The target is a DUF4258 domain-containing protein from Bdellovibrionota.

Target sequence: MGLSDKRKRFYKIRANCKVVVRYHAYGDYPEREFTQLEIKNLVKYGNGRVTENDSPEAITESFLYFPKDDEDRECKLVVLLEEVEIEDENGTITKETIIVCSAYREV

Starting binder sequence: MSAKEKLREFILELLEEAGGNPEGFFPSNKNMLKIVKYYVYIVTGKDYDEMPYEELDDIEDEAFDIFMEVREERQ

The two are predicted to dock like this:
């Protein structure tokens, strides 16, 4: 999936999907002062640009999202889009999920 | 009145305090925290700050869904 498709998909689904925040994004770096709620809020309702994740250690299919926090600082979130088919009593449904792998405050 | 209806009214009050413009109401982390803390308290009777994330996650998601409903209705 190319960046343009990832960006369109992200903007399309973000407010209405499950957001999963990995422990690494908020727990491994407490000095960054992220909470899971802040990260979920930034994903669902923030404003920011989306770019390729061109880190040499980039997770396959991940991209970067740069929302601003309450203090107008640009954050960097490493984001992954996932579709999971889930079976329930009514049959197979597709569940769209956004996974936040890492979060950084600017600079 | 149900917990969801109480939350809808609370969100509407916050929108009115912000000038009533849903396109201009961006839910800052501060405002979303107010919404979530209120909802957690009316659903569970407990303080958000004293609860483990495992108990909060679904309630937070419900609050986000209700907020989006209110915002979409006013756009």
């Amino acid at each position: 999936m190319g960046l343009s498709d990832k960006r369109k998909r992200f903007y399309k689904i973000r407010a209405n999907c499950k957001v999963v925040v990995r422990y690494h994004a908020y727990g491994d770096y407490p000095e960054r002062e992220f909470t899971q709620l802040e990260i979920k809020n930034l994903v669902k309702y923030g404003n920011g640009r989306v770019t390729e994740n061109d880190s040499p250690e980039a997770i396959t299919e991940s991209f970067l999202y740069f929302p601003k926090d309450d203090e107008d600082r640009e954050c960097k979130l490493v984001v992954l889009l996932e579709e999971v088919e889930i079976e329930d009593e009514n049959g197979t449904i597709t569940k769209e999920t956004i996974i936040v792998c890492s979060a950084y405050r600017e600079v | 009145m149900s917990a969801k209806e109480k939350l809808r009214e609370f969100i509407l009050e916050l929108l009115e305090e912000a000038g009533g413009n849903p396109e201009g109401f961006f839910p800052s982390n501060k405002n979303m925290l107010k919404i979530v803390k209120y909802y957690v308290y009316i659903v569970t009777g407990k303080d958000y700050d004293e609860m483990p994330y495992e108990e909060l996650d679904d309630i937070e998601d419900e609050a986000f869904d209700i907020f989006m409903e209110v915002r979409e209705e006013r756009q």

Every structure and binding outcome described here was predicted by computation, not measured.

Pro27→Ala and Tyr53→Pro, applied to the starting binder, yielded a far looser predicted binder, with no reliable placement on the target. Pro27, in a loop, had made a backbone hydrogen bond with target Asn41 and rested on target Tyr45, while Tyr53 had packed against and hydrogen-bonded to target Gln36. Proline may have distorted the binder's third helix, but the two changes could not be judged separately.

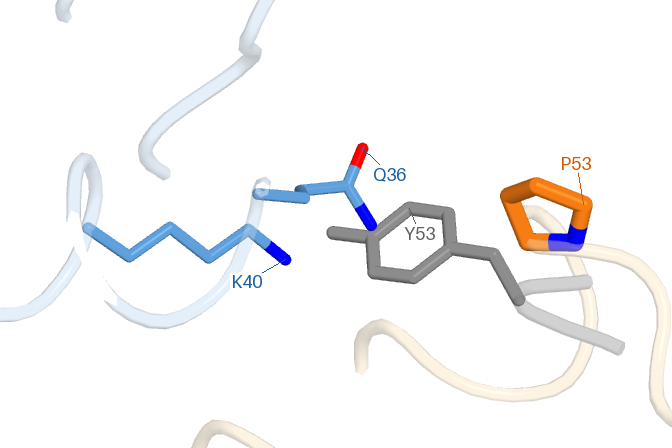
Tyr53→Pro near target Gln36 and Lys40, with the old side chain gray, the new one orange and target residues blue. Throughout, dashed lines are the polar contacts of just the one model drawn; the discussion ignores those that don't recur across predictions.

When the binder carried Met32→Ile, its predicted affinity fell steeply. Met32, in the second helix, had lain against target Asn41 and Tyr45, and the mutant found no dependable binding position. Isoleucine branches close to the backbone and may not fit where flexible methionine does.

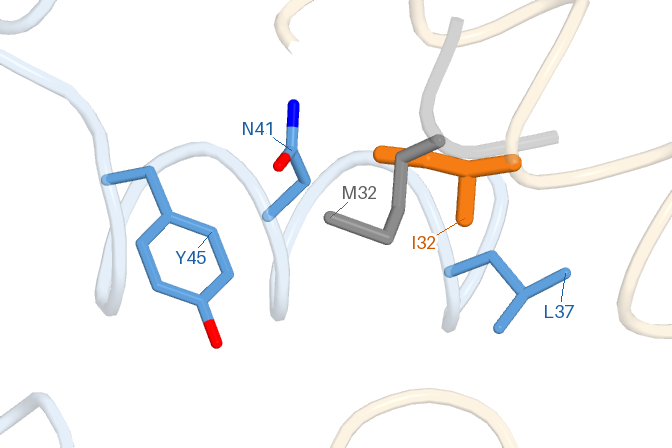
Met32→Ile with target Leu37, Asn41 and Tyr45.

In predicted binding, the Asn29→Phe mutant was improved. Position 29, in the second helix, kept its packing on target Glu38 and its backbone hydrogen bond with target Asp70, and now also reached target Leu37. The ring probably covered that greasy side chain better than a small, polar asparagine could. This mutant became the parent sequence, the design on which further changes were made and judged.

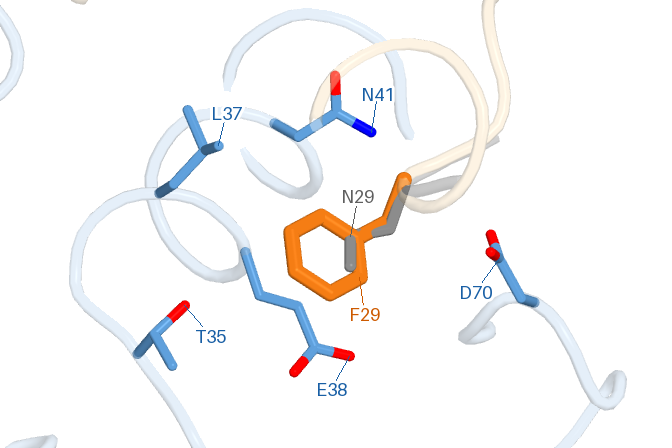
Asn29→Phe with target Thr35, Leu37, Glu38, Asn41 and Asp70.

With Pro27→Leu, Ser28→Tyr and Phe29→Asn in place, the binder was expected to bind much worse. The model could not dock it convincingly. The mutant gave up the ring that covered target Leu37, removed a proline that may stiffen the loop, and put bulk where Ser28 had only grazed target Asn41 and Asp70. Any of these could have contributed.

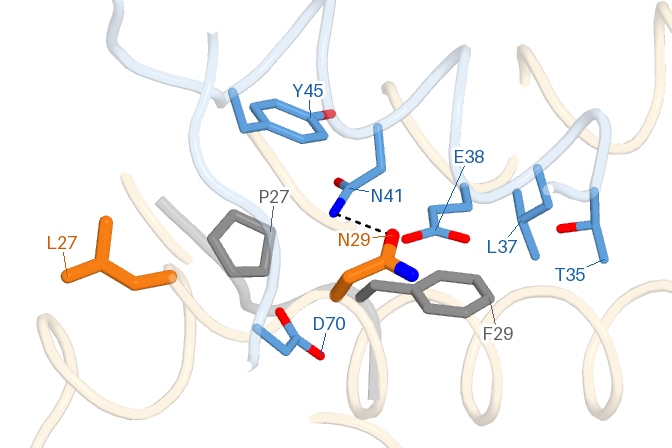
Phe29→Asn and Pro27→Leu with target Leu37, Glu38, Asn41, Tyr45 and Asp70.

Asp57→His and Phe64→Leu, both in the third helix, yielded a much weaker predicted binder. Asp57 had formed salt bridges with target Lys18 and Lys40, whereas histidine held no lasting contact. Phe64 had spread across target Leu37, Lys40, Asn41, Lys44 and Tyr45, but leucine reached only Leu37 and Lys40. Other contacts shifted in both directions, apparently without making up for the lost charge pairing and aromatic surface.

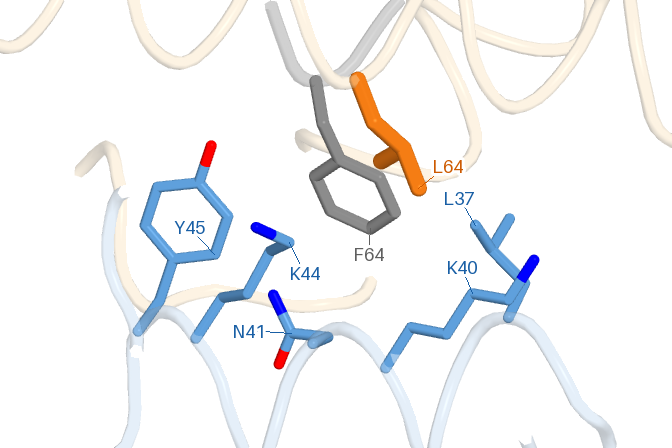
Phe64→Leu with target Leu37, Lys40, Asn41, Lys44 and Tyr45.

Once the binder carried Ser28→Gly, Phe29→Leu and Asp57→Asn, its computed affinity dropped sharply, and its position on the target became uncertain. Asparagine resembles aspartate in shape but lacks the charge to pair with target Lys18 and Lys40. Glycine may also have loosened the loop, and leucine offered target Leu37 less surface than phenylalanine had.

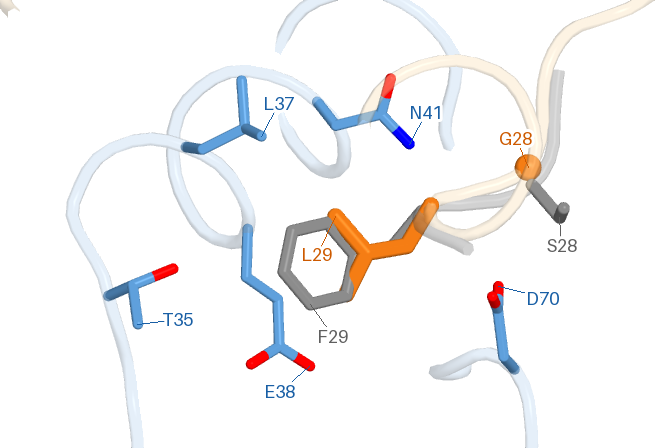
Phe29→Leu and Ser28→Gly with target Thr35, Leu37, Glu38, Asn41 and Asp70.

Met32→Ile, now tried alongside Phe29, left predicted binding severely impaired. Isoleucine still touched target Asn41 and Tyr45 and even added Leu37. Elsewhere, however, binder Phe26 left target Tyr45, Asp57 lost a backbone hydrogen bond with target Lys40, and Glu60 lost a hydrogen bond to target Gln36. The branched side chain may have nudged the binder out of register.

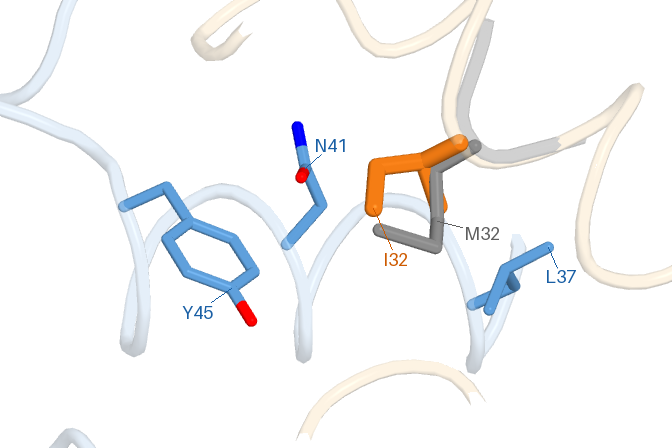
Met32→Ile with target Leu37, Asn41 and Tyr45.

With Met32→Arg and Tyr48→Leu in place, the binder was predicted to bind far worse, and no trustworthy complex emerged. Arginine put a positive charge where methionine had packed on target Asn41 and Tyr45, probably a costly place to bury one. Tyr48, in a loop, had only brushed target Leu37, though its replacement could also have mattered.

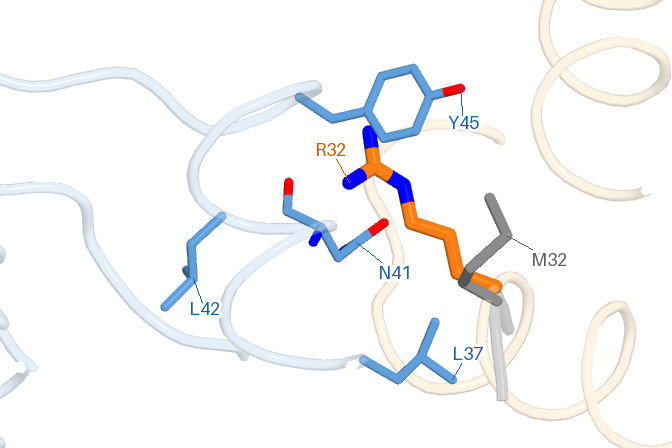
Met32→Arg, overlaid on the parent's pose, with target Leu37, Asn41, Leu42 and Tyr45.

Phe67→Ile, applied to the third helix, gave a far looser binder in the model. Isoleucine still met target Tyr45, and Phe29 gained a contact with target Asn41. However, binder Phe26 came off target Tyr45, Leu33 came off target Leu37, and Asp57 lost its backbone hydrogen bond with target Lys40. The flat ring at 67 seemed to help seat the wider interface.

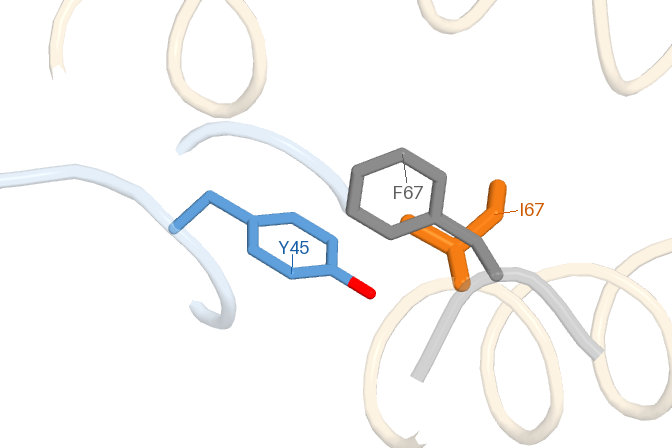
Phe67→Ile with target Tyr45.

When the binder carried Tyr48→His, Tyr53→Leu and Arg71→His, its expected affinity fell a long way. In the parent sequence, Tyr53 had packed on target Tyr26, Thr35 and Gln36, Arg71 had leaned on target Tyr45, and Tyr48 had skimmed target Leu37. The mutant could not be placed reliably, so the responsible change remained unclear.

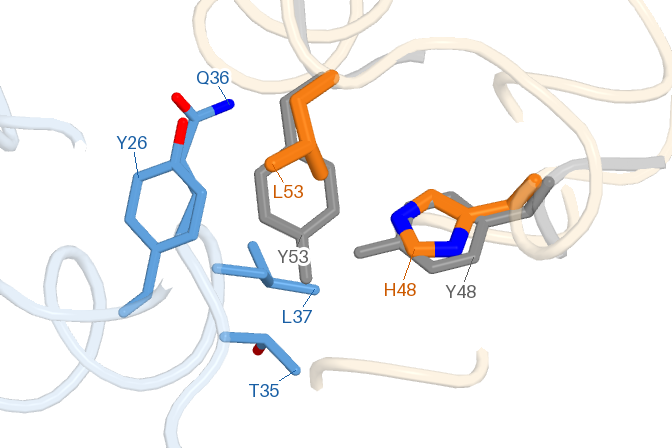
Tyr53→Leu and Tyr48→His, overlaid on the parent's pose, with target Tyr26, Thr35, Gln36 and Leu37.

As for predicted binding, the Tyr48→Met mutant was badly impaired. Either residue made only glancing contact with target Leu37, yet the mutant lost the packing of Phe26 on target Tyr45 and of Leu33 on target Leu37, along with the backbone hydrogen bond between Asp57 and target Lys40. Tyr48 may therefore support the binder's own shape, which could also help explain the mutants with leucine or histidine there.

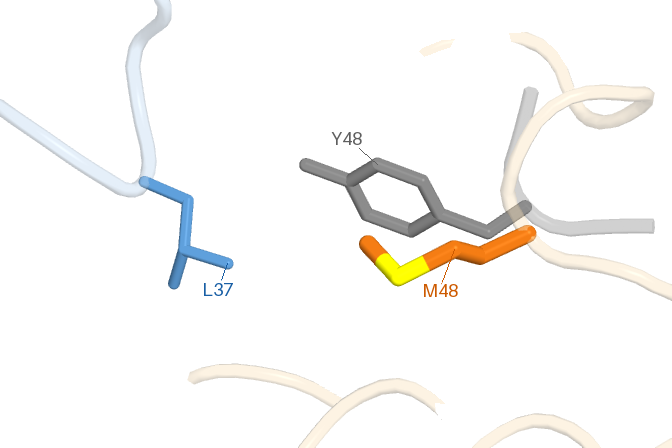
Tyr48→Met with target Leu37.

With Tyr41→Lys and Met68→His in place, the binder was expected to bind better. Binder position 41, in the second helix, had no persistent target contact before or after. In the third helix, Met68 had packed on target Ala15 and Tyr45, and histidine instead hydrogen-bonded to target Asn16. A polar partner for that loop residue was a plausible source of the gain, though neither change was tested alone. Both were carried into the new parent sequence.

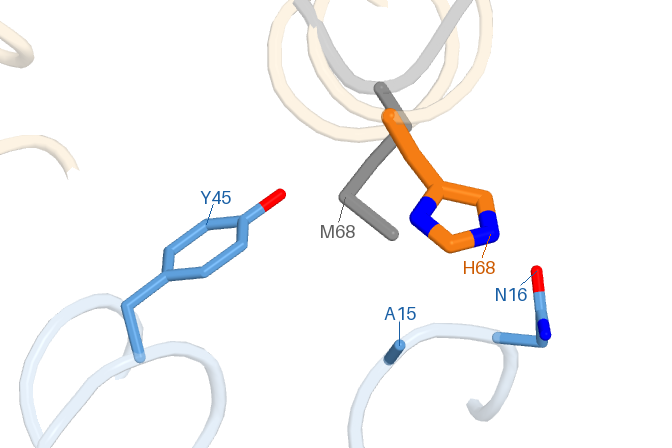
Met68→His with target Ala15, Asn16 and Tyr45.

Met32→Ile, applied to this new parent, yielded a much looser predicted binder. Isoleucine kept the contact with target Asn41 and added Leu37, but Pro27 slipped off target Tyr45, and Tyr53 lost its packing on target Thr35 and its backbone hydrogen bond with target Gln36. Again, a local gain came with losses farther away, suggesting a poor fit.

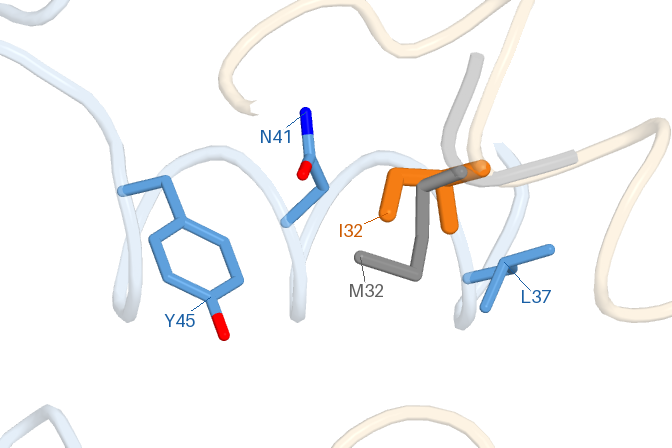
Met32→Ile with target Leu37, Asn41 and Tyr45.

When the binder carried Phe29→Tyr, Tyr53→Glu and Arg71→Met, its predicted affinity held roughly steady. Tyr29 preserved the phenylalanine's contacts and added a hydrogen bond to target Thr35. Glu53 stayed on target Tyr26 and Gln36 but left Thr35, while Met71 lacked arginine's contact with target Tyr45. Gains and losses may have cancelled, and the parent sequence was kept.

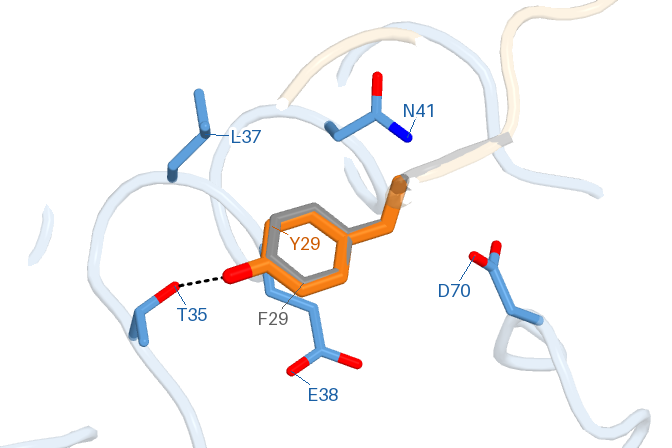
Phe29→Tyr with target Thr35, Leu37, Glu38, Asn41 and Asp70.

In computed binding, the mutant with Pro22→Val and Phe26→Leu was essentially unchanged. Neither loop position had a stable target contact in this parent. Val22 made none either, while Leu26 reached target Tyr45 and Tyr48 settled onto target Leu37. The added packing brought no clear benefit, and the changes were not retained.

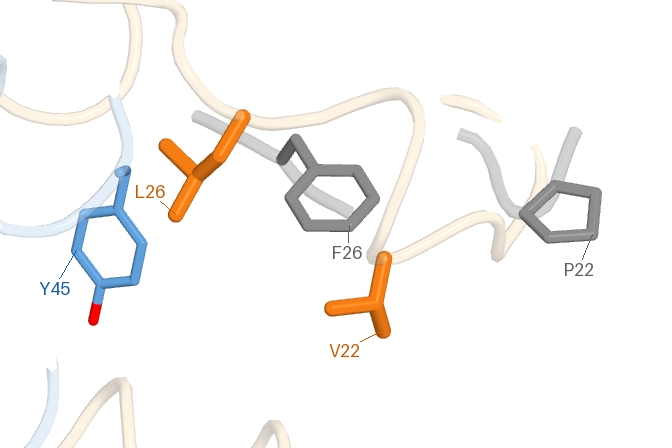
Phe26→Leu and Pro22→Val with target Tyr45.

With Val36→Asp and Glu60→Gln in place, the binder was predicted to bind much worse and had no convincing docked position. Val36, in the second helix, had packed on target Leu37, an unwelcoming neighbor for a charged aspartate. Glu60, in the third, had touched the same leucine, hydrogen-bonded to target Gln36 and formed a salt bridge with target Lys40, which neutral glutamine cannot do. Either change could account for the loss.

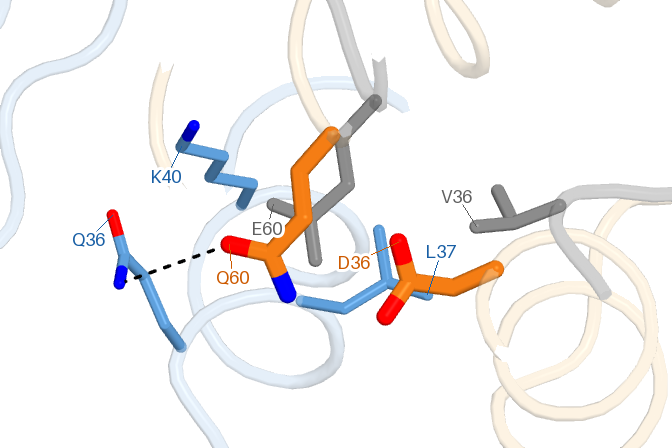
Glu60→Gln and Val36→Asp with target Gln36, Leu37 and Lys40.

Glu13→Ala, Phe26→Leu and Tyr53→Val together yielded a tighter predicted binder. Position 13, in the first helix, stayed clear of the target, and Leu26 only grazed target Tyr45. Val53 still packed on target Tyr26 and Gln36, but lost tyrosine's contact with Thr35 and the backbone hydrogen bond with Gln36. These contacts did not explain the gain, and no single change could be credited. All three entered the parent sequence.

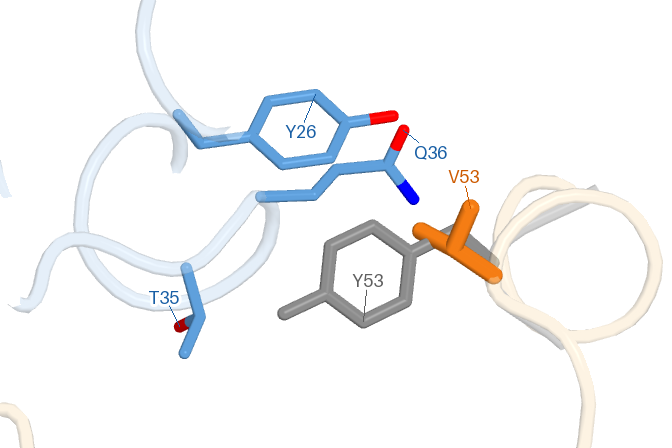
Tyr53→Val with target Tyr26, Thr35 and Gln36.

When the binder carried Glu9→Ala and Asp47→Glu, its expected affinity stayed about level. Neither position, one in the first helix and one in a loop, engaged the target before or after, and the parent sequence stood.

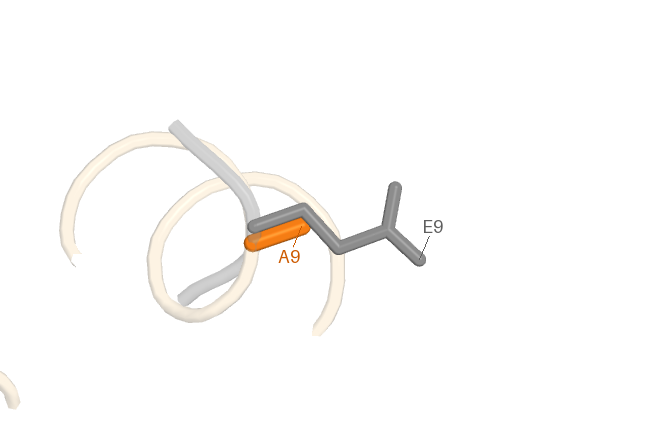
Glu9→Ala, with no target residue near enough to be drawn.

In predicted binding, the Pro27→Ser mutant was impaired. Serine preserved the backbone hydrogen bond with target Asn41 but lost proline's packing on target Tyr45, and binder Leu33 no longer packed on target Leu37. The proline ring probably supplied both a nonpolar contact and a firm loop, so it stayed.

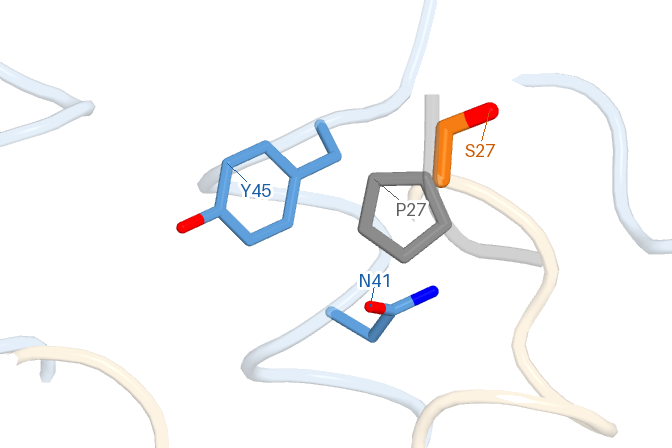
Pro27→Ser with target Asn41 and Tyr45.

The best design overall combined Glu13→Ala, Phe26→Leu, Asn29→Phe, Tyr41→Lys, Tyr53→Val and Met68→His. It was predicted to bind far better than the starting binder, with a confidently modelled interface.

Final binder sequence: MSAKEKLREFILALLEEAGGNPEGFLPSFKNMLKIVKYYVKIVTGKDYDEMPVEELDDIEDEAFDIFHEVREERQ

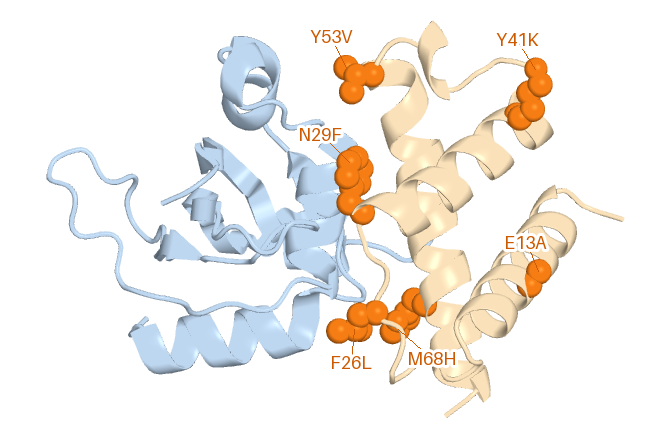
The final complex, with the target pale blue, the binder pale orange and side chains that differ from the start as orange spheres.

For this target, the predictions favored nonpolar cover along the helix bearing Leu37, Asn41 and Tyr45. On the binder, that meant an aromatic ring at 29, with Leu33 and Val36, against target Leu37, and a flexible Met32 against target Asn41. It also meant Pro27 and Phe67 against target Tyr45, and a broad Phe64 spanning the patch. Beside these, the predictions favored acidic side chains, with Asp57 and Asp61 facing target Lys18 and Lys40, and Glu60 facing Lys40. Backbone hydrogen bonds tied binder positions 29 and 30 to target Asp70, and His68 offered target Asn16 a polar partner. Position 53 did not need a ring, since valine and glutamate both appeared in mutants that matched or beat their parent.

The clearest changes to avoid, each predicted to weaken binding on its own, were isoleucine at 32 or 67, serine at 27 and methionine in place of Tyr48, despite that tyrosine's slight contact with the target. Mutants with several changes also argued, less directly, against neutralizing Asp57 or Glu60, shrinking Phe64, placing a charge at 32 or 36, and putting proline at 53.